# Designing a minibinder for a bacterial thioredoxin-like fold protein

The target was a bacterial thioredoxin-like fold domain-containing protein.

Target sequence: MDAVAYIDAEVIGFVNDTLVPLRLAAADPLLGPRYRIKWTPTLLILDAEGVEQYRTLGFYPPQELIPSLLLGIGKARFNQPDRPAACDCFSSIIDRYPASPQAPEALYLNGVSRYIETHDVANLVAIYDRLAAGYPDSPWLTRADPYRLLKK

Starting binder sequence: MSSEEKRYQKLIELALEAVESIGDPDGKPDFSVEEIFPYLEIAVRYNPNPLMQKIFNLYKEFNSTDPEEEEKKFKEMKELLKEELEKLKKQ

Folding the sequences together gives this model.
Amino acid sequence: MDAVAYIDAEVIGFVNDTLVPLRLAAADPLLGPRYRIKWTPTLLILDAEGVEQYRTLGFYPPQELIPSLLLGIGKARFNQPDRPAACDCFSSIIDRYPASPQAPEALYLNGVSRYIETHDVANLVAIYDRLAAGYPDSPWLTRADPYRLLKK
Amino acid sequence: MSSEEKRYQKLIELALEAVESIGDPDGKPDFSVEEIFPYLEIAVRYNPNPLMQKIFNLYKEFNSTDPEEEEKKFKEMKELLKEELEKLKKQ
């Protein structure tokens, strides 16, 4: 990721408050091959053991970078697991960045997280209903369609 | 095929896609391990056949600390999901 994405003061504040930021040259002889860096810019979110949890390629406008980072952090927390903390990330995308490309996926994963924590299948049905209402053209609605088998 | 049977087939297709995505160490992480759980729970509730029960039981054992055992379970789950999908296509 080159410097363009870090010009926005809101993005800079979010990164510094939320992450341990690292910048690597694509030609770094040790870490470039380790993480199979083929494209620049590449953004990785790693856990404390250095295991890749999220990857995105290419440039984002500054206003889309924060929801992209929130989604990556949310997925990392989902996989730890820390589902309440993952839901905080996903809810932030849904509430603050509802027009972002990440919002349908955040809504989907938020519902899955709540289902796992409660075992209440109503959370899965709600994924479909909320996606149909807010994001009817999203492939995430198609992914949620089978949850309709739970309606009686 | 009824609309419910089409949804069930799609559910099995999604579960297979998720298992294939997670089991590929070089793949983009489009699915987390825990995304498979709602698919399988719904599938077993809708169609409680022995094959689906076996698949669900394999998933419940995924918290093993042995990476080689986990890879073996992913491969077995993938094959069983393919088998279930093939049965559905013959209906």

Every structure and every effect on binding described here came from computation, not experiment.

## Trial 1: Phe31 to Ser and Phe37 to Gly

As I read the prediction, Phe31 to Ser with Phe37 to Gly made little difference to binding. In the binder's loop, Phe31 had rested against target Arg143, whereas Ser only grazed target Phe78. On helix 2, Phe37 had lain against target Tyr115 and His119, and Gly scarcely reached Tyr115. New contacts from binder Arg7, Glu41 and Arg45 may have made up for the missing rings. The starting design was kept.

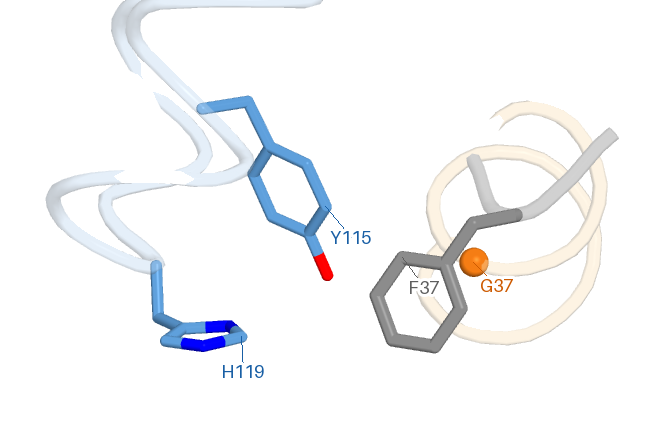
Phe37 to Gly near target Tyr115 and His119, with the old side chain gray, the new one orange and target residues blue. These views use one predicted model apiece and draw its polar contacts as dashes; the description keeps to bonds found in a majority of the models.

## Trial 2: Val33 to Ile

Compared with the starting design, the binder carrying Val33 to Ile showed essentially unchanged predicted affinity. Neither side chain at this helix 2 position held a lasting contact with the target, so the extra carbon apparently had little to offer. Val33 stayed.

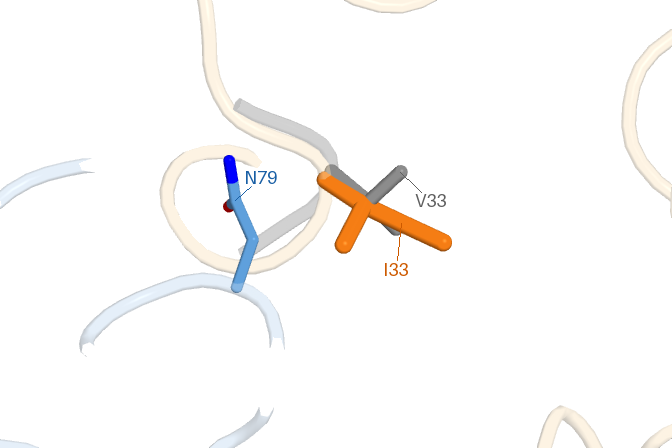
Val33 to Ile, with target Asn79.

## Trial 3: Asp26 to Ile and Arg45 to Glu

In the modelled complex, Asp26 to Ile with Arg45 to Glu was affinity-neutral. Loop position 26 made no consistent target contact in either form. On helix 2, Arg45 had brushed target Val121 and Leu150, and Glu brushed only Leu150. Reversing a charge probably mattered little beside these uncharged residues. Neither substitution was kept.

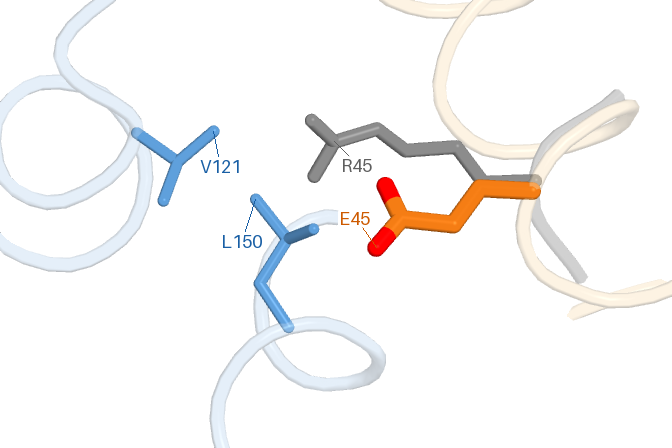
Arg45 to Glu, with target Val121 and Leu150.

## Trial 4: Glu4 to Phe and Pro29 to Glu

Predicted binding held with Glu4 to Phe and Pro29 to Glu. On helix 1, Phe leaned on target Leu149 as Glu4 had, although a ring might have seemed the better partner for leucine. Loop position 29 stayed clear of the target. Both substitutions were dropped.

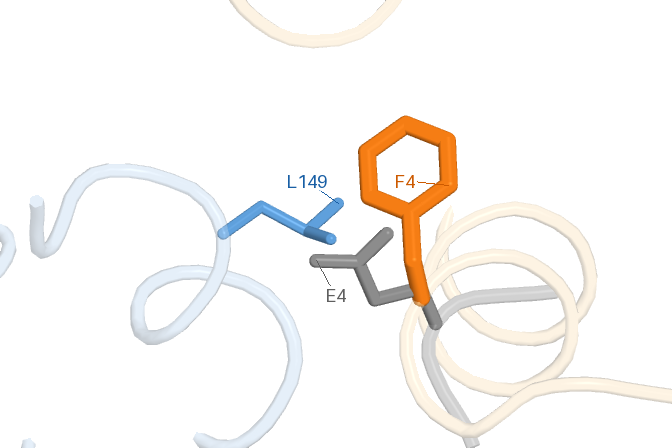
Glu4 to Phe, with target Leu149.

## Trial 5: Phe37 to Glu

By my reading, Phe37 to Glu was a predicted gain for binding. Glu kept the helix 2 contact with target Tyr115 but gave up the one with His119. Meanwhile, binder Glu41 settled against target Tyr115, and binder Arg45 against target Val121. Both contacts had also appeared in trial 1 without a net benefit, so they could not fully explain the result. A long polar side chain may simply have suited this spot better than a ring. This became the best design so far.

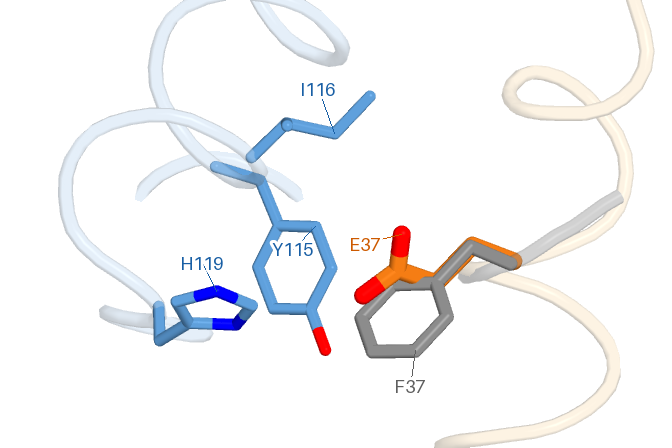
Phe37 to Glu, with target Tyr115, Ile116 and His119.

## Trial 6: Glu4 to Val

Relative to the best design so far, Glu4 to Val brought no real change in predicted affinity. The shorter side chain hardly reached target Leu149, against which Glu4 had lain. Together with trial 4, this suggested that the contact near the start of helix 1 contributed little. Glu4 remained.

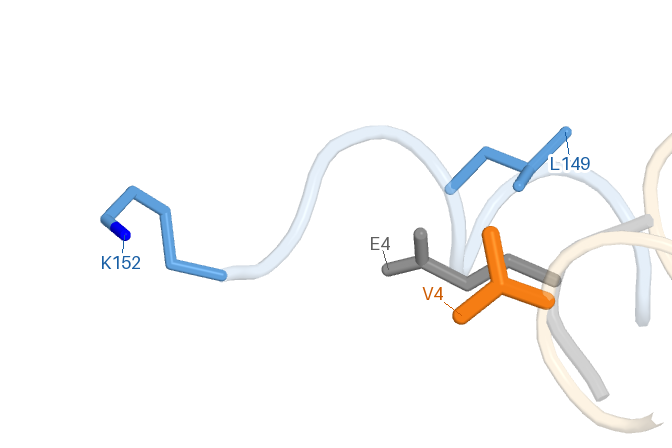
Glu4 to Val, with target Leu149 and Lys152.

## Trial 7: Glu37 to Arg and Ile42 to Val

For the modelled complex, Glu37 to Arg with Ile42 to Val was an affinity-enhancing change. Both lay on helix 2, where position 37 traded target Tyr115 for Ile116. Val42 retained Ile's contacts with target Tyr147, Leu149 and Leu150 but no longer reached Leu124. A smaller hydrophobic side chain may have let the helix sit more comfortably, though this trial alone could not separate the substitutions. Both were carried forward.

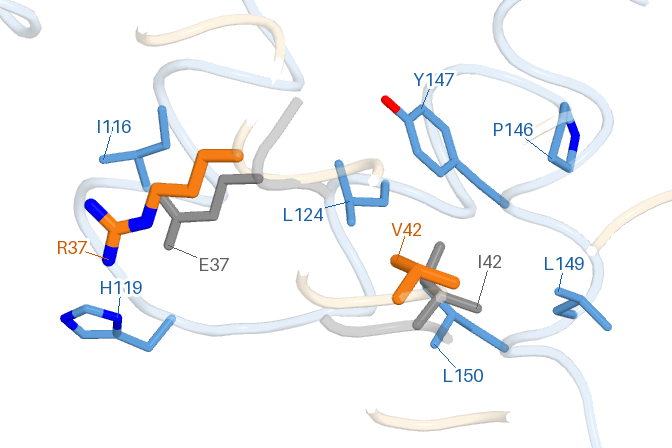
Ile42 to Val and Glu37 to Arg, with target residues including Ile116, Leu124, Tyr147, Leu149 and Leu150.

## Trial 8: Asp26 to Glu and Pro38 to Asp

Predicted binding worsened sharply with Asp26 to Glu and Pro38 to Asp. Loop position 26 still had no stable partner on the target. On helix 2, Pro38 had nestled among target Val112, Tyr115, Leu124 and Tyr147, and Asp kept all but Val112. Placing a carboxylate in such hydrophobic surroundings costs it water, which made Asp38 the likelier cause. Binder Glu4 and Lys10 also lost their target contacts. The pair was discarded.

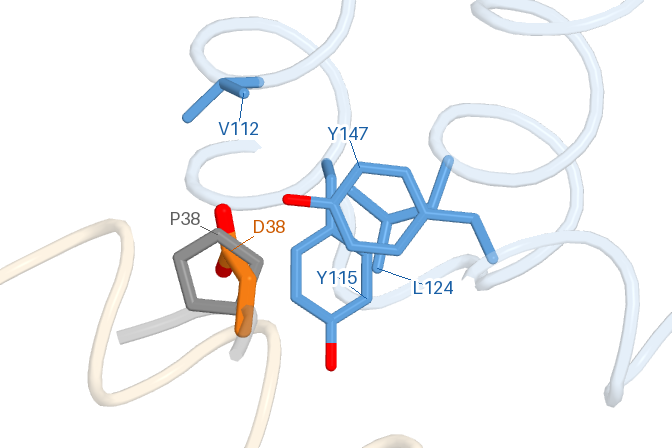
Pro38 to Asp, with target Val112, Tyr115, Leu124 and Tyr147.

## Trial 9: Arg37 to Glu

I would call Arg37 to Glu a non-event for predicted binding. Where Arg had touched target Ile116, Glu lay against Tyr115 and hydrogen-bonded to His119. Either charge thus seemed acceptable here. Because this variant differed from the trial 5 design only by Val42, it pointed to Ile42 to Val as the main source of the gain in trial 7. Arg37 was retained.

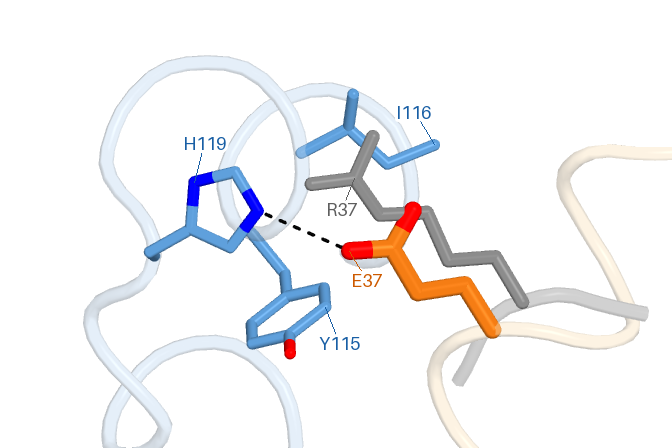
Arg37 to Glu, with target Tyr115, Ile116 and His119.

## Trial 10: Pro29 to Asp and Phe31 to Tyr

Against the best design so far, the binder carrying Pro29 to Asp and Phe31 to Tyr had about the same predicted affinity. Loop position 29 again made no lasting target contact. Tyr31 preserved the ring's contact with target Arg143 and added a hydrogen bond to it, perhaps merely replacing one to water. Neither substitution was adopted.

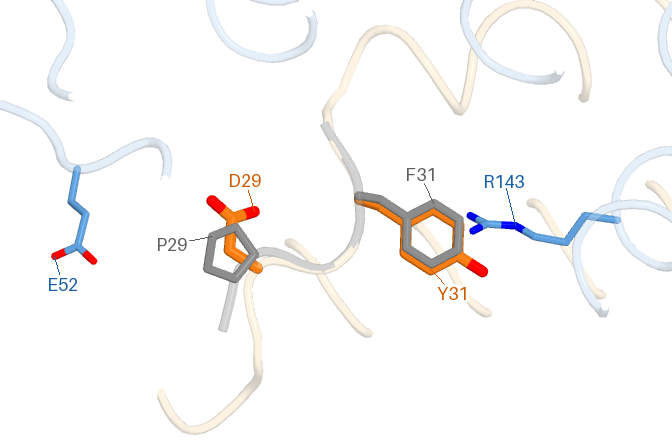
Phe31 to Tyr and Pro29 to Asp, with target Glu52 and Arg143.

## Trial 11: Glu34 to Asp

In the computed complex, Glu34 to Asp left affinity about where it was. The shorter acid on helix 2 kept both the salt bridge to target Arg83 and the contact with Phe78, and it also touched Ile116. With the charge pairing preserved, length seemed unimportant. Glu34 stayed.

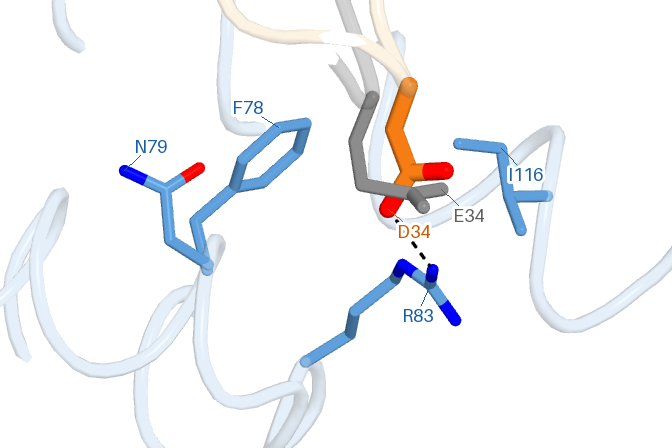
Glu34 to Asp, with target Phe78, Asn79, Arg83 and Ile116.

## Trial 12: Ile12 to Val

Binding was predicted to hold with Ile12 to Val. Neither residue at this helix 1 position engaged the target, so removing one carbon presumably left the interface undisturbed. Ile12 was kept.

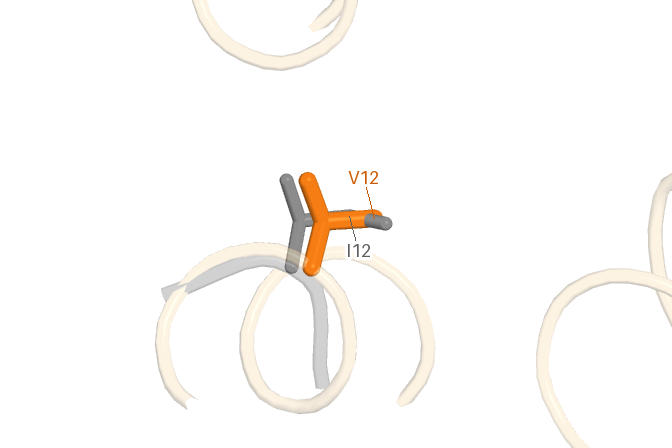
Ile12 to Val, with no target residue near enough to be drawn.

## Trial 13: Asp30 to Asn and Phe31 to Ile

As I see it, Asp30 to Asn with Phe31 to Ile was a gain for predicted binding. In the loop, Asp30 had lacked a target partner, while Asn lightly touched target Gln53 and Lys75. Ile31 gave up Phe's contact with target Arg143, which now formed a salt bridge with Glu17 on binder helix 1. Removing the ring or the nearby negative charge may have freed the arginine for that pairing, but neither substitution was tested alone. Both entered the best design so far.

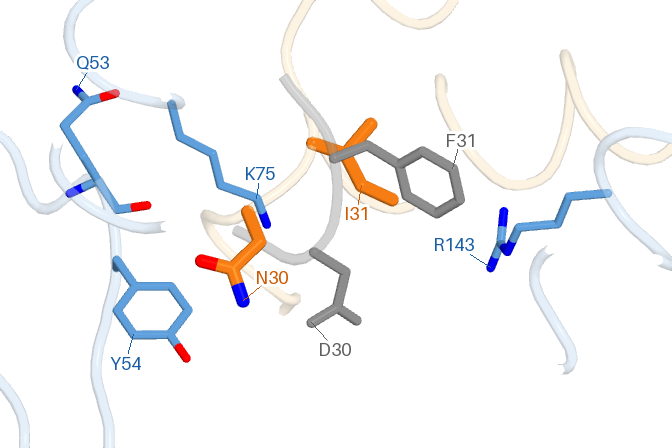
Phe31 to Ile and Asp30 to Asn, with target Gln53, Tyr54, Lys75 and Arg143.

## Trial 14: Ser32 to Asp and Arg45 to Tyr

Compared with the best design so far, the binder carrying Ser32 to Asp and Arg45 to Tyr lost predicted affinity. Loop residue Ser32 had hydrogen-bonded to target Asn79, whereas Asp formed a salt bridge with target Arg83. On helix 2, Tyr45 rested on target Leu150 as Arg had. Binder Glu34 lost its packing against target Phe78 and Arg83, and binder Glu17 its salt bridge to target Arg143. Asp32 may have competed with Glu34, though Tyr45 could not be ruled out. Neither was kept.

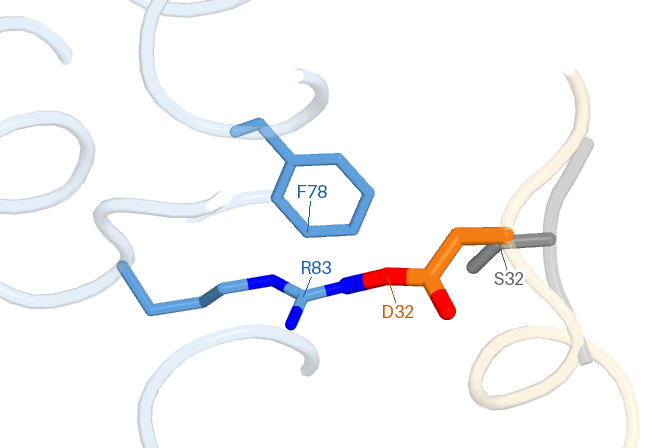
Ser32 to Asp, with target Phe78 and Arg83 and the old binder overlaid on the new pose.

## Trial 15: Arg7 to Lys and Leu14 to Phe

For the modelled complex, Arg7 to Lys with Leu14 to Phe was affinity-neutral. On helix 1, Lys lost Arg7's salt bridge to target Asp145 but still lay against Pro146, Leu149 and the like-charged Arg148. Leu14 had touched target Arg143, and Phe reached Thr142 and Pro146 as well. The wider packing may have offset the lost bridge, or both may have mattered little. The pair was dropped.

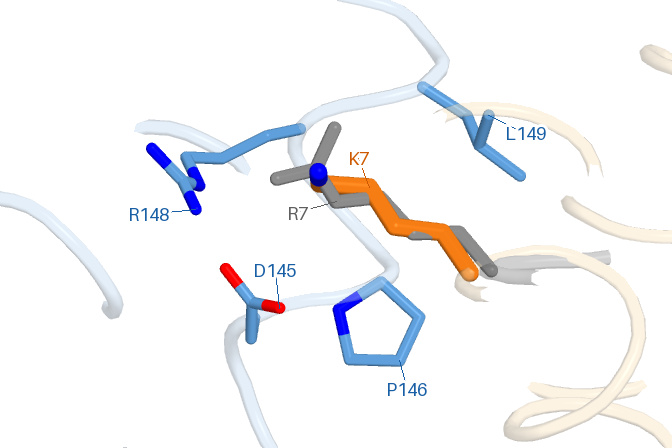
Arg7 to Lys, with target Asp145, Pro146, Arg148 and Leu149.

## Trial 16: Gln9 to Lys and Arg37 to Phe

Predicted binding worsened with Gln9 to Lys and Arg37 to Phe. Position 9 on helix 1 stayed out of the interface. Phe37 lost Arg's contact with target Ile116 and only skimmed Tyr115. The links from binder Glu17 to target Arg143 and binder Ser32 to target Asn79 also disappeared. Given trial 5, the ring was the likelier cause, although it was not isolated here. Both substitutions were discarded.

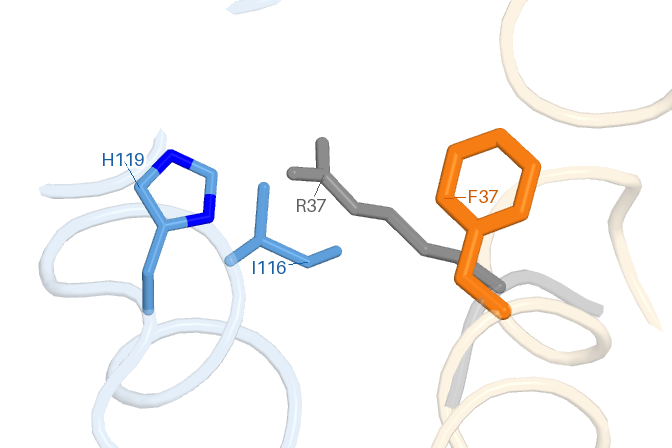
Arg37 to Phe, with target Ile116 and His119.

## Trial 17: Pro38 to Ala

I read Pro38 to Ala as a large predicted loss for binding. Like Asp earlier, Ala touched target Tyr115, Leu124 and Tyr147 but missed Val112. Binder Glu4 and Lys10 again lost their target contacts, as did Leu14 this time. Since Ala is uncharged, charge burial could not account for both outcomes. Proline's ring probably filled this hydrophobic site while shaping helix 2 to fit. Pro38 stayed.

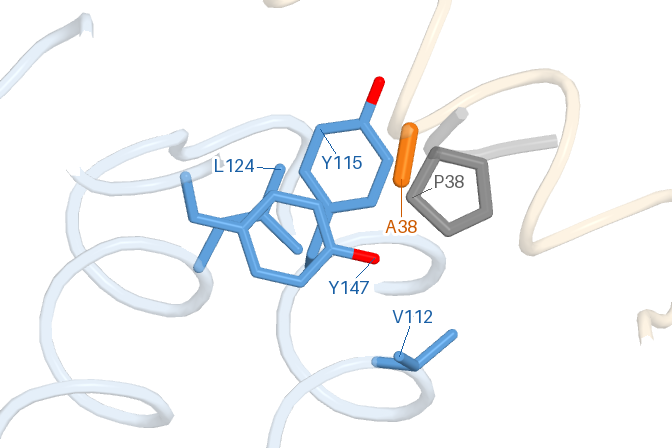
Pro38 to Ala, with target Val112, Tyr115, Leu124 and Tyr147.

## The resulting design and what the target favored

The best design overall came from trial 13 and differed from the start by Asn30, Ile31, Arg37 and Val42. It was predicted to bind far better, with a confidently modelled interface.

Final binder sequence: MSSEEKRYQKLIELALEAVESIGDPDGKPNISVEEIRPYLEVAVRYNPNPLMQKIFNLYKEFNSTDPEEEEKKFKEMKELLKEELEKLKKQ

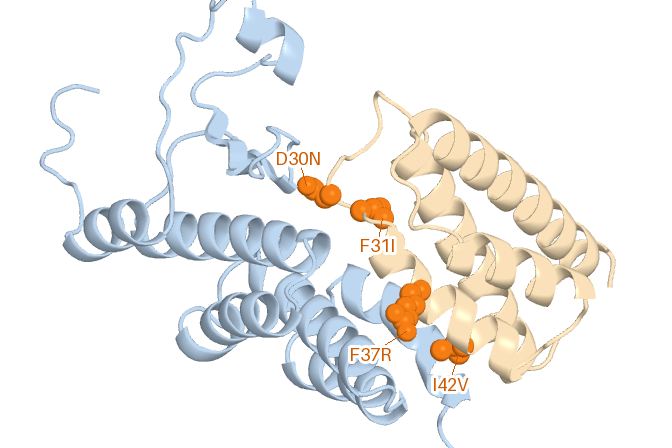
The final complex, with the target pale blue, the binder pale orange and the side chains that differ from the start as orange spheres.

The predictions favored a compact hydrophobic center on binder helix 2. Pro38 against target Val112, Tyr115, Leu124 and Tyr147 was the clearest requirement, and Val appeared preferable to Ile at position 42, against target Tyr147, Leu149 and Leu150. Binder Tyr39 and Glu41 hydrogen-bonded to target Tyr108 and Tyr115, respectively, but were never varied.

Around that center, the predictions favored a long charged side chain of either sign at binder position 37 and accepted either acid at 34, facing target Arg83. They also favored the loop pair Asn30 and Ile31, which came with a salt bridge from binder Glu17 to target Arg143. Helix 1 lay along target Pro146 and Leu149 and tolerated the substitutions tried at 4, 7 and 14.

The changes to avoid, by these predictions, were replacing Pro38, restoring Phe at 37, and combining Asp32 with Tyr45.